Tuning a nanobody against PhnH, swap by swap

The target is PhnH, a phosphonate C-P lyase system protein from Aureimonas: MTPLADAIHDGGFRSPVYDAQSVFRRIMDAFAQPGTGVCLDGMAYGPGLPPAMAALLATLCDHETPVFFHADIQADAAAWLAFHTGAPPASTAAMASFACFPCGATFSFGDFAIGTADYPDRSSTVLLAVEAFDEGATLDLAGPGIETSRRVRIAGLPPGFVAAMAANRSLFPLGFDLILVCGSQAMALPRTTRIRKVA

The starting binder is a 113-residue nanobody: EVQLVESGGGVVQPGGSLRLSCVASRIGYYLLNVAWYRQTPGNQRDWLATITMFGDTHYADSVKGRFTVSRDNAKNTVYLQMNSLRPEDTALYYCRDSRGDYWGQGTLVTVSS

The predicted pose of the binder on its target:
């Protein structure tokens, strides 16, 4: 087990600028095709965070991006993130650019920033850990970045997930976007993706 | 500290086209959610279009169908393609990443016959 000081200071990329650019490109290419997994195995880790969540935060955050961590996430994750990116903590999910939740966490989908008329681009990106990809509920996805439809399986989604995402989509162009993580894997489910549970 | 840099403005006749570019002033600043705005003298900045980090786009009604926002993640660049330009499109154009609170110098677009 890495000591706390080592965990906070260690866990960046081996070549931070170069590795982060490579990770950024892979993330953006995968996220343009919702439901497509991207493997972020590796070089970034943070205290109590799934590897994909740590990699996403290390790549996407900076001093202008407040980050909310659910109470069940290890408290030194915020210090780790501030050290590596300068990202400040957000006291509520509604104040956060990125809001992070562990698998099984209780939260309300209504608690996120959805943008405003003056700043429609200021909305939350929610990082939610799930139990497994390729197991559990079968979902059909459609919308931008999907040719016809895409079927995914996800275990560990919160209750009422499909209804909540449909309500979020109805807010377009406002709303929040979702990134699911499991271990070193991530996939995007943005506000524009239509999600249907397969009977 | 970090500024987005707009370019590609110029003088064009009505009905013409221009493509604007938006880049970060610092290497290592990755564009996430980017919005385009424009401003005429004495007025507030008007939102025009947004492209998210997921590639989703949405537009103000005043430009829908004429303007297209796009991104090239390999070049870390966002573009605004402006077609069927009208004299009322004459303005200073800005891009802004959702993280930033400051505006660059902008790029001037003049549509005149």
């Amino acid at each position: 087990m890495t000591p706390l000081a080592d965990a906070i200071h260690d866990g960046g990329f081996r070549s931070p600028v170069y590795d982060a650019q490579s990770v950024f490109r892979r993330i953006m290419d995968a996220f343009a095709q919702p439901g497509t997994g991207v493997c972020l195995d590796g070089m970034a880790y943070g205290p109590g965070l799934p590897p994909a969540m740590a990699a996403l935060l290390a790549t996407l955050c900076d001093h202008e991006t407040p980050v909310f961590f659910h109470a069940d996430i290890q408290a030194d994750a915020a210090a780790w993130l501030a050290f590596h990116t300068g990202a400040p903590p957000a006291s509520t999910a509604a104040m956060a650019s990125f809001a992070c939740f562990p698998c099984g966490a209780t939260f309300s989908f209504g608690d996120f920033a959805i943008g405003t008329a003056d700043y429609p681009d200021r909305s939350s990106t929610v990082l939610l850990a799930v139990e497994a990809f390729d197991e559990g509920a079968t979902l059909d996805l459609a919308g931008p970045g999907i040719e016809t439809s895409r079927r995914v399986r996800i275990a560990g989604l919160p209750p009422g997930f499909v209804a909540a995402m449909a309500a979020n989509r109805s807010l377009f162009p406002l709303g929040f976007d979702l990134i699911l993580v499991c271990g070193s894997q991530a996939m995007a489910l943005p506000r524009t993706t239509r999600i249907r549970k397969v009977a | 500290e970090v500024q987005l840099v707009e370019s590609g403005g110029g003088v064009v006749q009505p009905g013409g086209s221009l493509r604007l570019s938006c880049v970060a002033s610092r290497i290592g600043y990755y564009l996430l959610n980017v919005a385009w705005y424009r401003q005429t003298p004495g007025n507030q900045r008007d939102w025009l279009a947004t492209i998210t980090m997921f590639g989703d786009t949405h537009y103000a009604d005043s430009v829908k169908g004429r303007f297209t926002v796009s991104r090239d993640n390999a070049k870390n660049t966002v573009y605004l393609q402006m077609n069927s330009l009208r004299p009322e499109d004459t303005a200073l154009y800005y891009c802004r990443d959702s993280r930033g609170d400051y505006w660059g110098q902008g790029t001037l677009v003049t549509v005149s016959s």

Residues are numbered sequentially along each chain, with no antibody scheme. The site on PhnH includes a largely hydrophobic helical face around Phe24, Met28 and Phe31, which meets the nanobody's CDR1 and CDR2 loops. Nearby target loops carry Asp62, Glu64, Asp121 and Arg122, and these face mainly CDR3.

Every structure and ranking here is a prediction, and no affinity has been measured. Each design makes swaps in the nanobody and is compared with the baseline, the best design up to that point.

What happens with Tyr30Phe in CDR1? The design ranks higher and becomes the baseline. The tyrosine lies against the target's Ala20, Gln21 and Phe24 and hydrogen bonds to the Gln21 backbone. Phenylalanine gives up that bond but keeps the ring contacts, suggesting that this patch values the ring more than the hydroxyl. The binder's Tyr102 also gains contact with target Glu64.

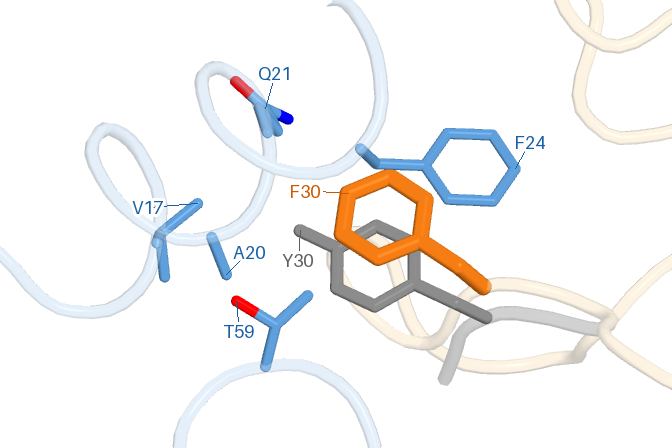
Tyr30Phe beside target Ala20, Gln21 and Phe24, with the old side chain gray, the new one orange and target residues blue. The close-ups each come from a single predicted structure, whose polar contacts are dashed; the description keeps to bonds found in a majority of the models.

How does Leu31Asn fare next door? Predicted binding is sharply reduced, and the model cannot place the nanobody reliably. The leucine only grazes target Phe24, so lost contact explains little. A polar amide may be unwelcome in these oily surroundings, or the leucine may help shape CDR1.

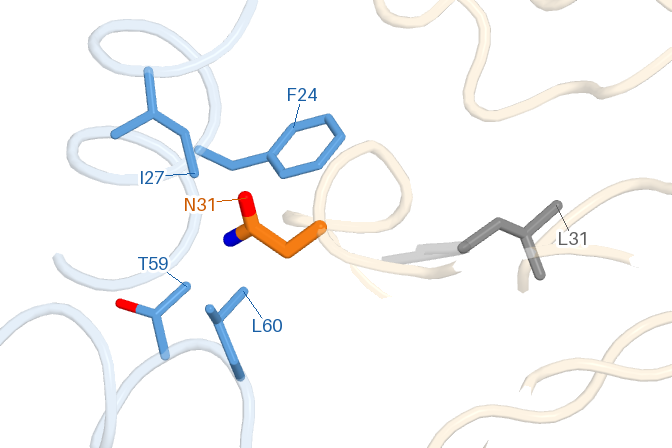
Leu31Asn, laid onto the earlier design's pose, near target Phe24, Ile27, Thr59 and Leu60.

What about Ser98His in CDR3? Predicted binding is essentially unchanged, so serine stays. Both side chains rest against target Asp121, and the larger histidine finds no new partner.

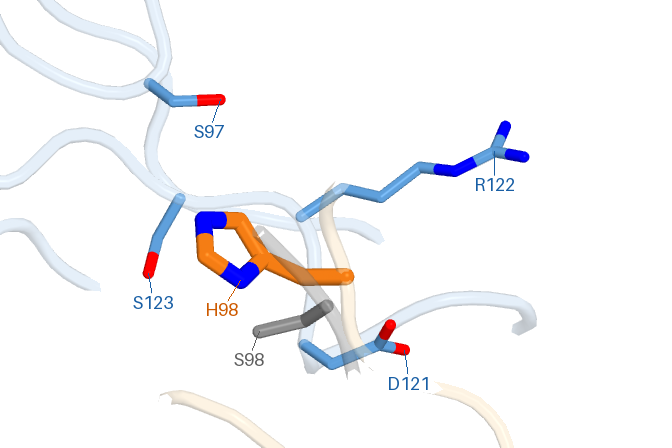
Ser98His with target Ser97, Asp121, Arg122 and Ser123.

What does Arg99Tyr do in the same loop? It ranks far lower, with no dependable binding arrangement. In the baseline, the arginine hydrogen bonds to the backbone of target Leu60 and touches Thr65, while its own backbone bonds to target Ser97. Tyrosine may fit these surroundings poorly, but the uncertain structure cannot show how.

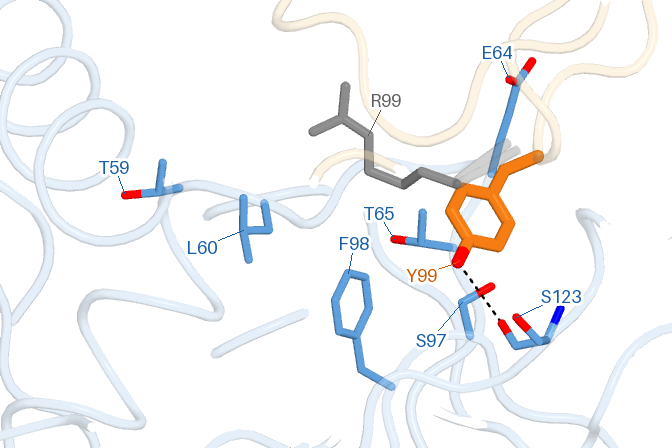
Arg99Tyr among target Leu60, Thr65, Ser97 and Phe98.

How do Phe30Met/Leu32Trp/Thr57Met work together? The design falls far below the baseline, and its placement is again uncertain. The swaps remove the ring lying on target Phe24, enlarge a CDR1 residue already touching target Leu60, and alter a CDR2 residue that just brushes target Phe172. Lost packing and crowding are both plausible, but no single swap can be blamed.

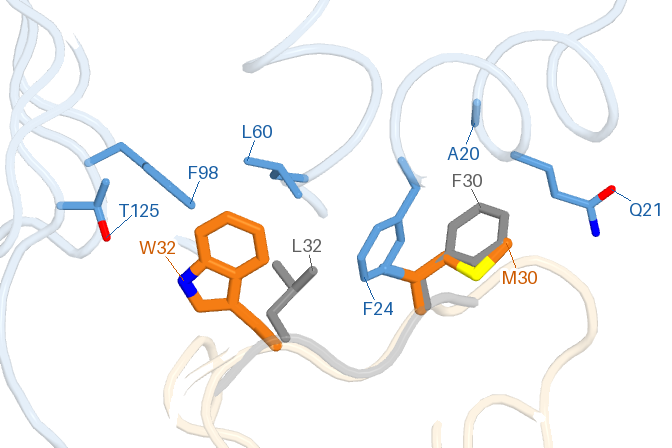
Leu32Trp and Phe30Met near target Gln21, Phe24, Leu60 and Phe98.

And Phe30His on its own? Predicted binding is greatly reduced. Histidine still reaches target Phe24 but loses Ala20 and Gln21. Its ring is smaller and more polar than that of phenylalanine or tyrosine, and probably covers this stretch of helix less well.

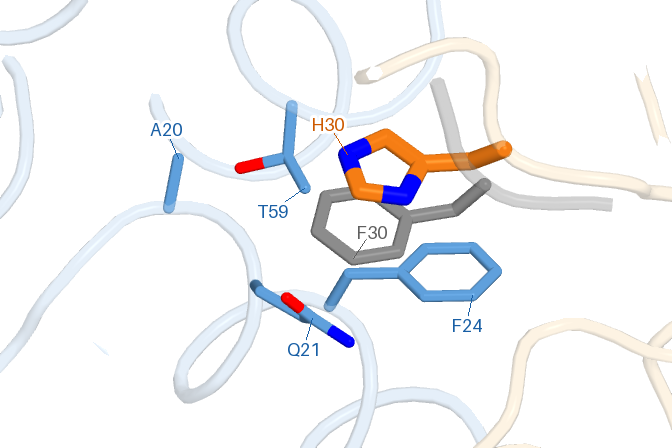
Phe30His with target Ala20, Gln21 and Phe24.

Where does Tyr29Asp in CDR1 land? It ranks much lower, and the model finds no convincing complex. The tyrosine makes only glancing contact with target Asp62. An aspartate here would bring a negative charge toward that acid, so repulsion is a reasonable guess.

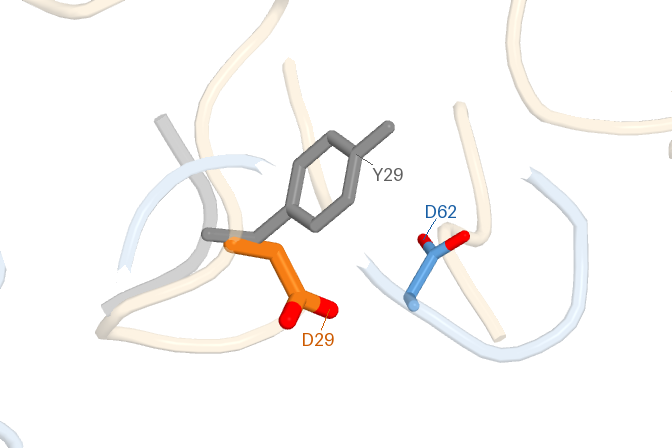
Tyr29Asp near target Asp62.

What comes of His58Tyr in CDR2? This design ranks lower. Either ring sits against target Phe172 and Pro173, and the binder's Trp47 even picks up target Asp118. The contacts do not explain the decline, and histidine stays.

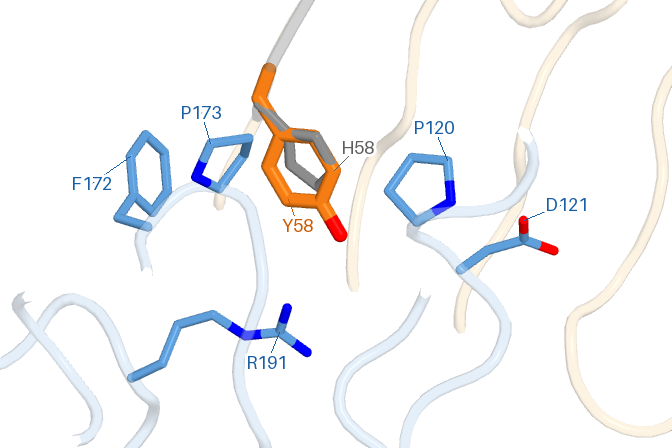
His58Tyr beside target Phe172 and Pro173.

How does the interface take Ala35Leu, at the end of CDR1? Predicted binding is reduced. Leucine touches target Asp121 just as alanine does, but the binder's framework Tyr37 loses its hydrogen bond to that aspartate, and its Tyr102 leaves target Glu64. The extra bulk probably disturbs a close polar fit.

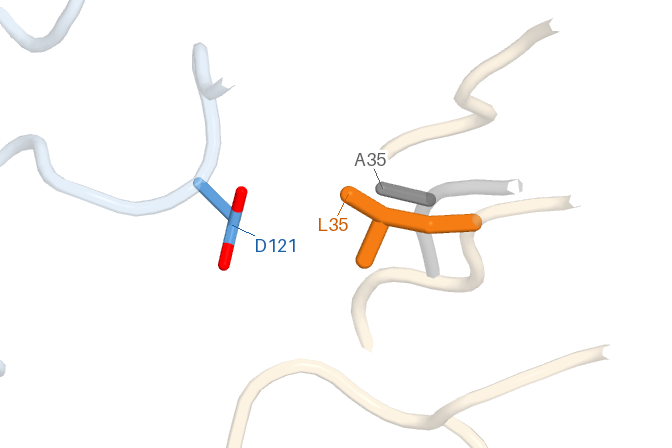
Ala35Leu next to target Asp121.

What is the effect of Gly100Glu in CDR3? The ranking hardly moves, and the swap is not kept. Glycine scarcely meets target Glu64, whereas glutamate puts a like charge near both Glu64 and Asp62. The binder's Tyr102 loses its Glu64 contact, but its Arg26 gains a salt bridge to target Asp62, which may offset the costs.

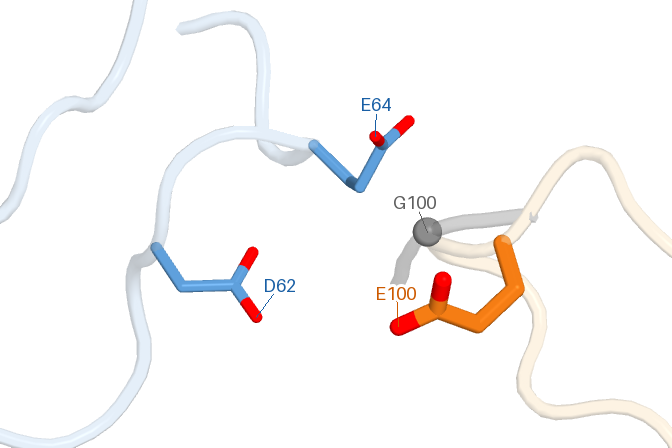
Gly100Glu with target Asp62 and Glu64.

What happens back at position 99 with Arg99Phe? Predicted binding is about the same, so the baseline stands. The arginine's hydrogen bonds give way to ring contacts with target Thr65, Ser97, Phe98 and Thr125, and the binder's Arg26 again pairs with target Asp62. A positive charge at 99 therefore looks dispensable. Tyrosine differs only by a hydroxyl, which may have no room where this ring sits.

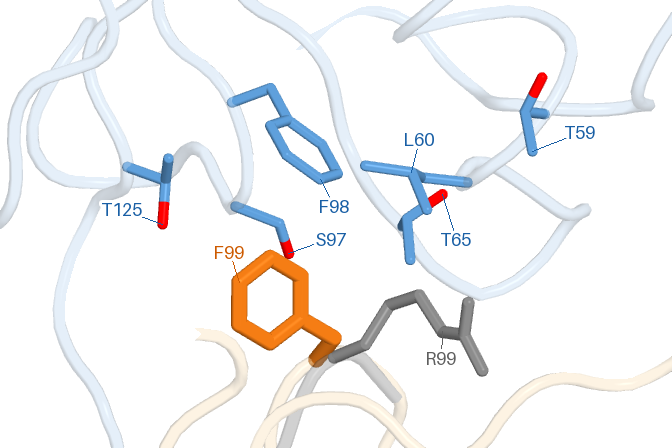
Arg99Phe among target Thr65, Ser97, Phe98 and Thr125.

How does the combination Tyr29His/Thr50Leu/Ser98Arg perform? It ranks higher, and all three swaps enter the baseline. His29 remains at the fringe of target Asp62. Leu50, in CDR2, keeps the threonine's contact with target Asp121 and adds Pro120. Arg98 trades target Asp121 for a salt bridge with Asp62 and contacts with Glu64 and Thr65, a natural match for that acidic loop.

The binder's Arg99 also shifts, leaving target Leu60 and Thr65 to touch Arg122 and bond with the backbone of Met95 and Ala96. This design alone cannot say which swap earns the gain.

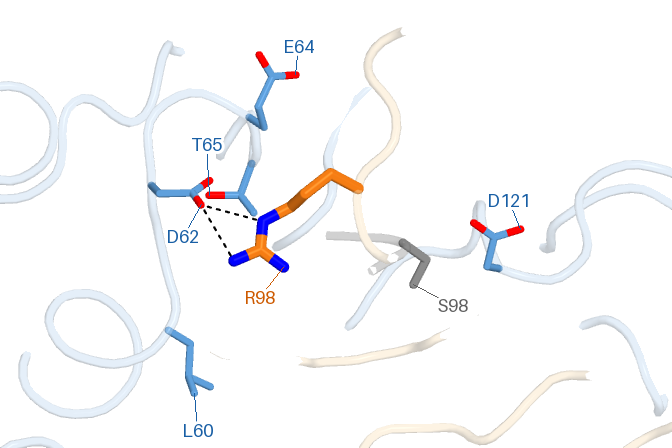
Ser98Arg with target Asp62, Glu64, Thr65 and Asp121.

What if Leu50Thr restores the threonine? Predicted binding is reduced, so leucine stays. Threonine loses target Pro120 and only skims Asp121, while contacts shift elsewhere, including the loss of the one between binder Arg98 and target Glu64. This reversal shows that Leu50 contributes in the current baseline, probably because its longer nonpolar side chain reaches the proline ring.

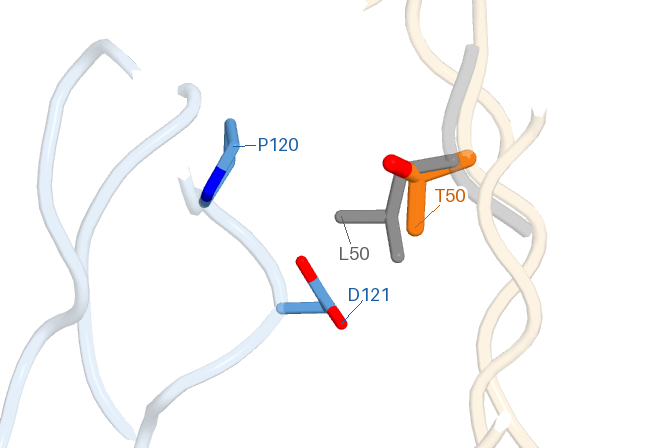
Leu50Thr beside target Pro120 and Asp121.

What do Phe30Leu/Thr57Tyr/Arg99Asn bring? The design ranks below the baseline. Phe30 now touches target Thr59 as well as Ala20, Gln21 and Phe24, and leucine retains only Phe24. Tyr57, like the threonine, hardly reaches target Phe172. Asn99 touches target Asp121 and Arg122 but lacks the arginine's bonds to the backbone of Met95, Ala96 and Ser123. The losses at 30 and 99 could each matter, and their effects cannot be separated.

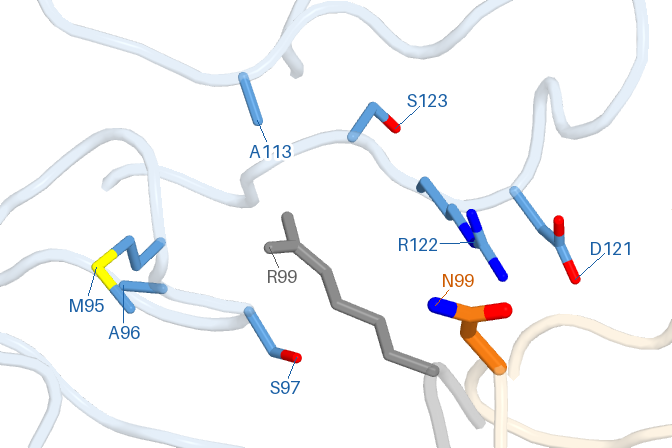
Arg99Asn with target Met95, Ala96, Asp121, Arg122 and Ser123.

How about Arg99Trp? Predicted binding is improved, and this becomes the baseline. The arginine's hydrogen bonds are replaced by broad contact with target Met95, Ala96, Ser97, Ala113, Arg122 and Ser123, plus a bond from the tryptophan's backbone to Arg122. The wide indole probably fills this area better, and it removes a positive charge from beside the target's arginine. It occupies a different spot from the earlier phenylalanine and arrives alongside Arg98, so its benefit may depend on that context.

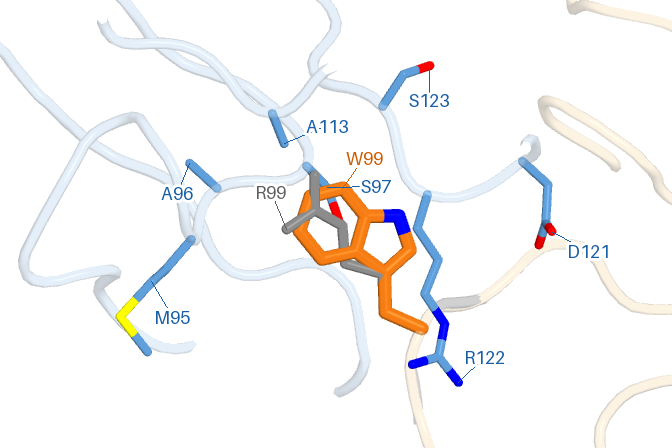
Arg99Trp among target Met95, Ala96, Ser97, Ala113, Arg122 and Ser123.

What does Tyr102Trp do at the end of CDR3? The design ranks about level with the baseline and is not carried forward. Tryptophan keeps the tyrosine's contact with target Glu64 and adds a hydrogen bond to it, while binder Asn33 comes against target Asp121. An extra bond need not help, perhaps because water already serves the glutamate well.

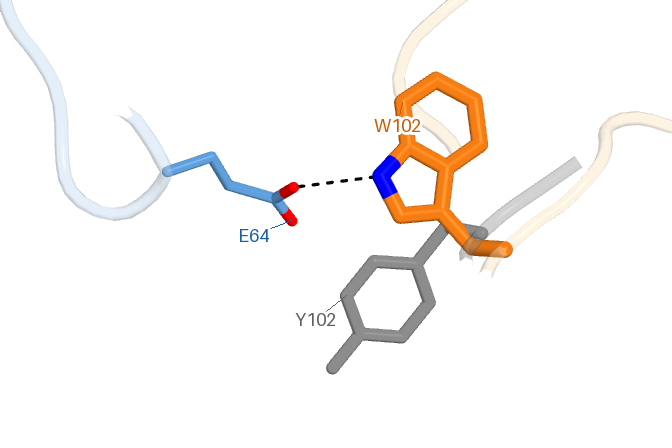
Tyr102Trp next to target Glu64.

The best design overall carries Tyr29His/Tyr30Phe/Thr50Leu/Ser98Arg/Arg99Trp. It ranks far higher than the start, and its interface is predicted with confidence.

Its sequence is: EVQLVESGGGVVQPGGSLRLSCVASRIGHFLLNVAWYRQTPGNQRDWLALITMFGDTHYADSVKGRFTVSRDNAKNTVYLQMNSLRPEDTALYYCRDRWGDYWGQGTLVTVSS

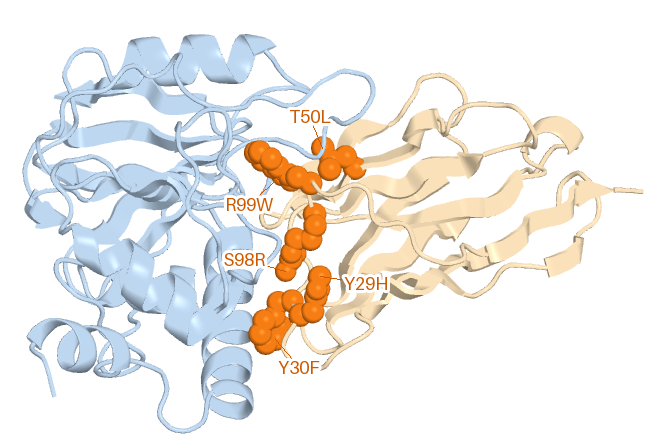
The whole final complex, with the target pale blue, the nanobody pale orange and the side chains that differ from the start as orange spheres.

So what does PhnH want from a binder? On its helical face, the predictions favor a nonpolar aromatic ring at binder position 30, covering target Ala20, Gln21 and Phe24, with leucine kept at 31. In CDR2 they favor Leu50 against target Pro120 and histidine over tyrosine at 58. The binder's Met53 and Phe54 supply further hydrophobic contact, with target Met28 and with Phe31 and Ile179 respectively, though neither was varied.

In CDR3, the favored design spreads Trp99 across the target surface from Met95 to Arg122. It also pairs opposite charges, binder Arg98 with target Asp62 and binder Asp101 with target Arg122, although neither pairing was tested alone. A small residue at binder position 35 appears to let Tyr37 keep its hydrogen bond to target Asp121.

The predictions argue against aspartate at binder position 29, histidine at 30, asparagine at 31, leucine at 35 and, in the setting where it was tried, tyrosine at 99. Overall, they favor close-fitting nonpolar side chains at 30, 50 and 99, with the polar pairing around target Asp121 left undisturbed.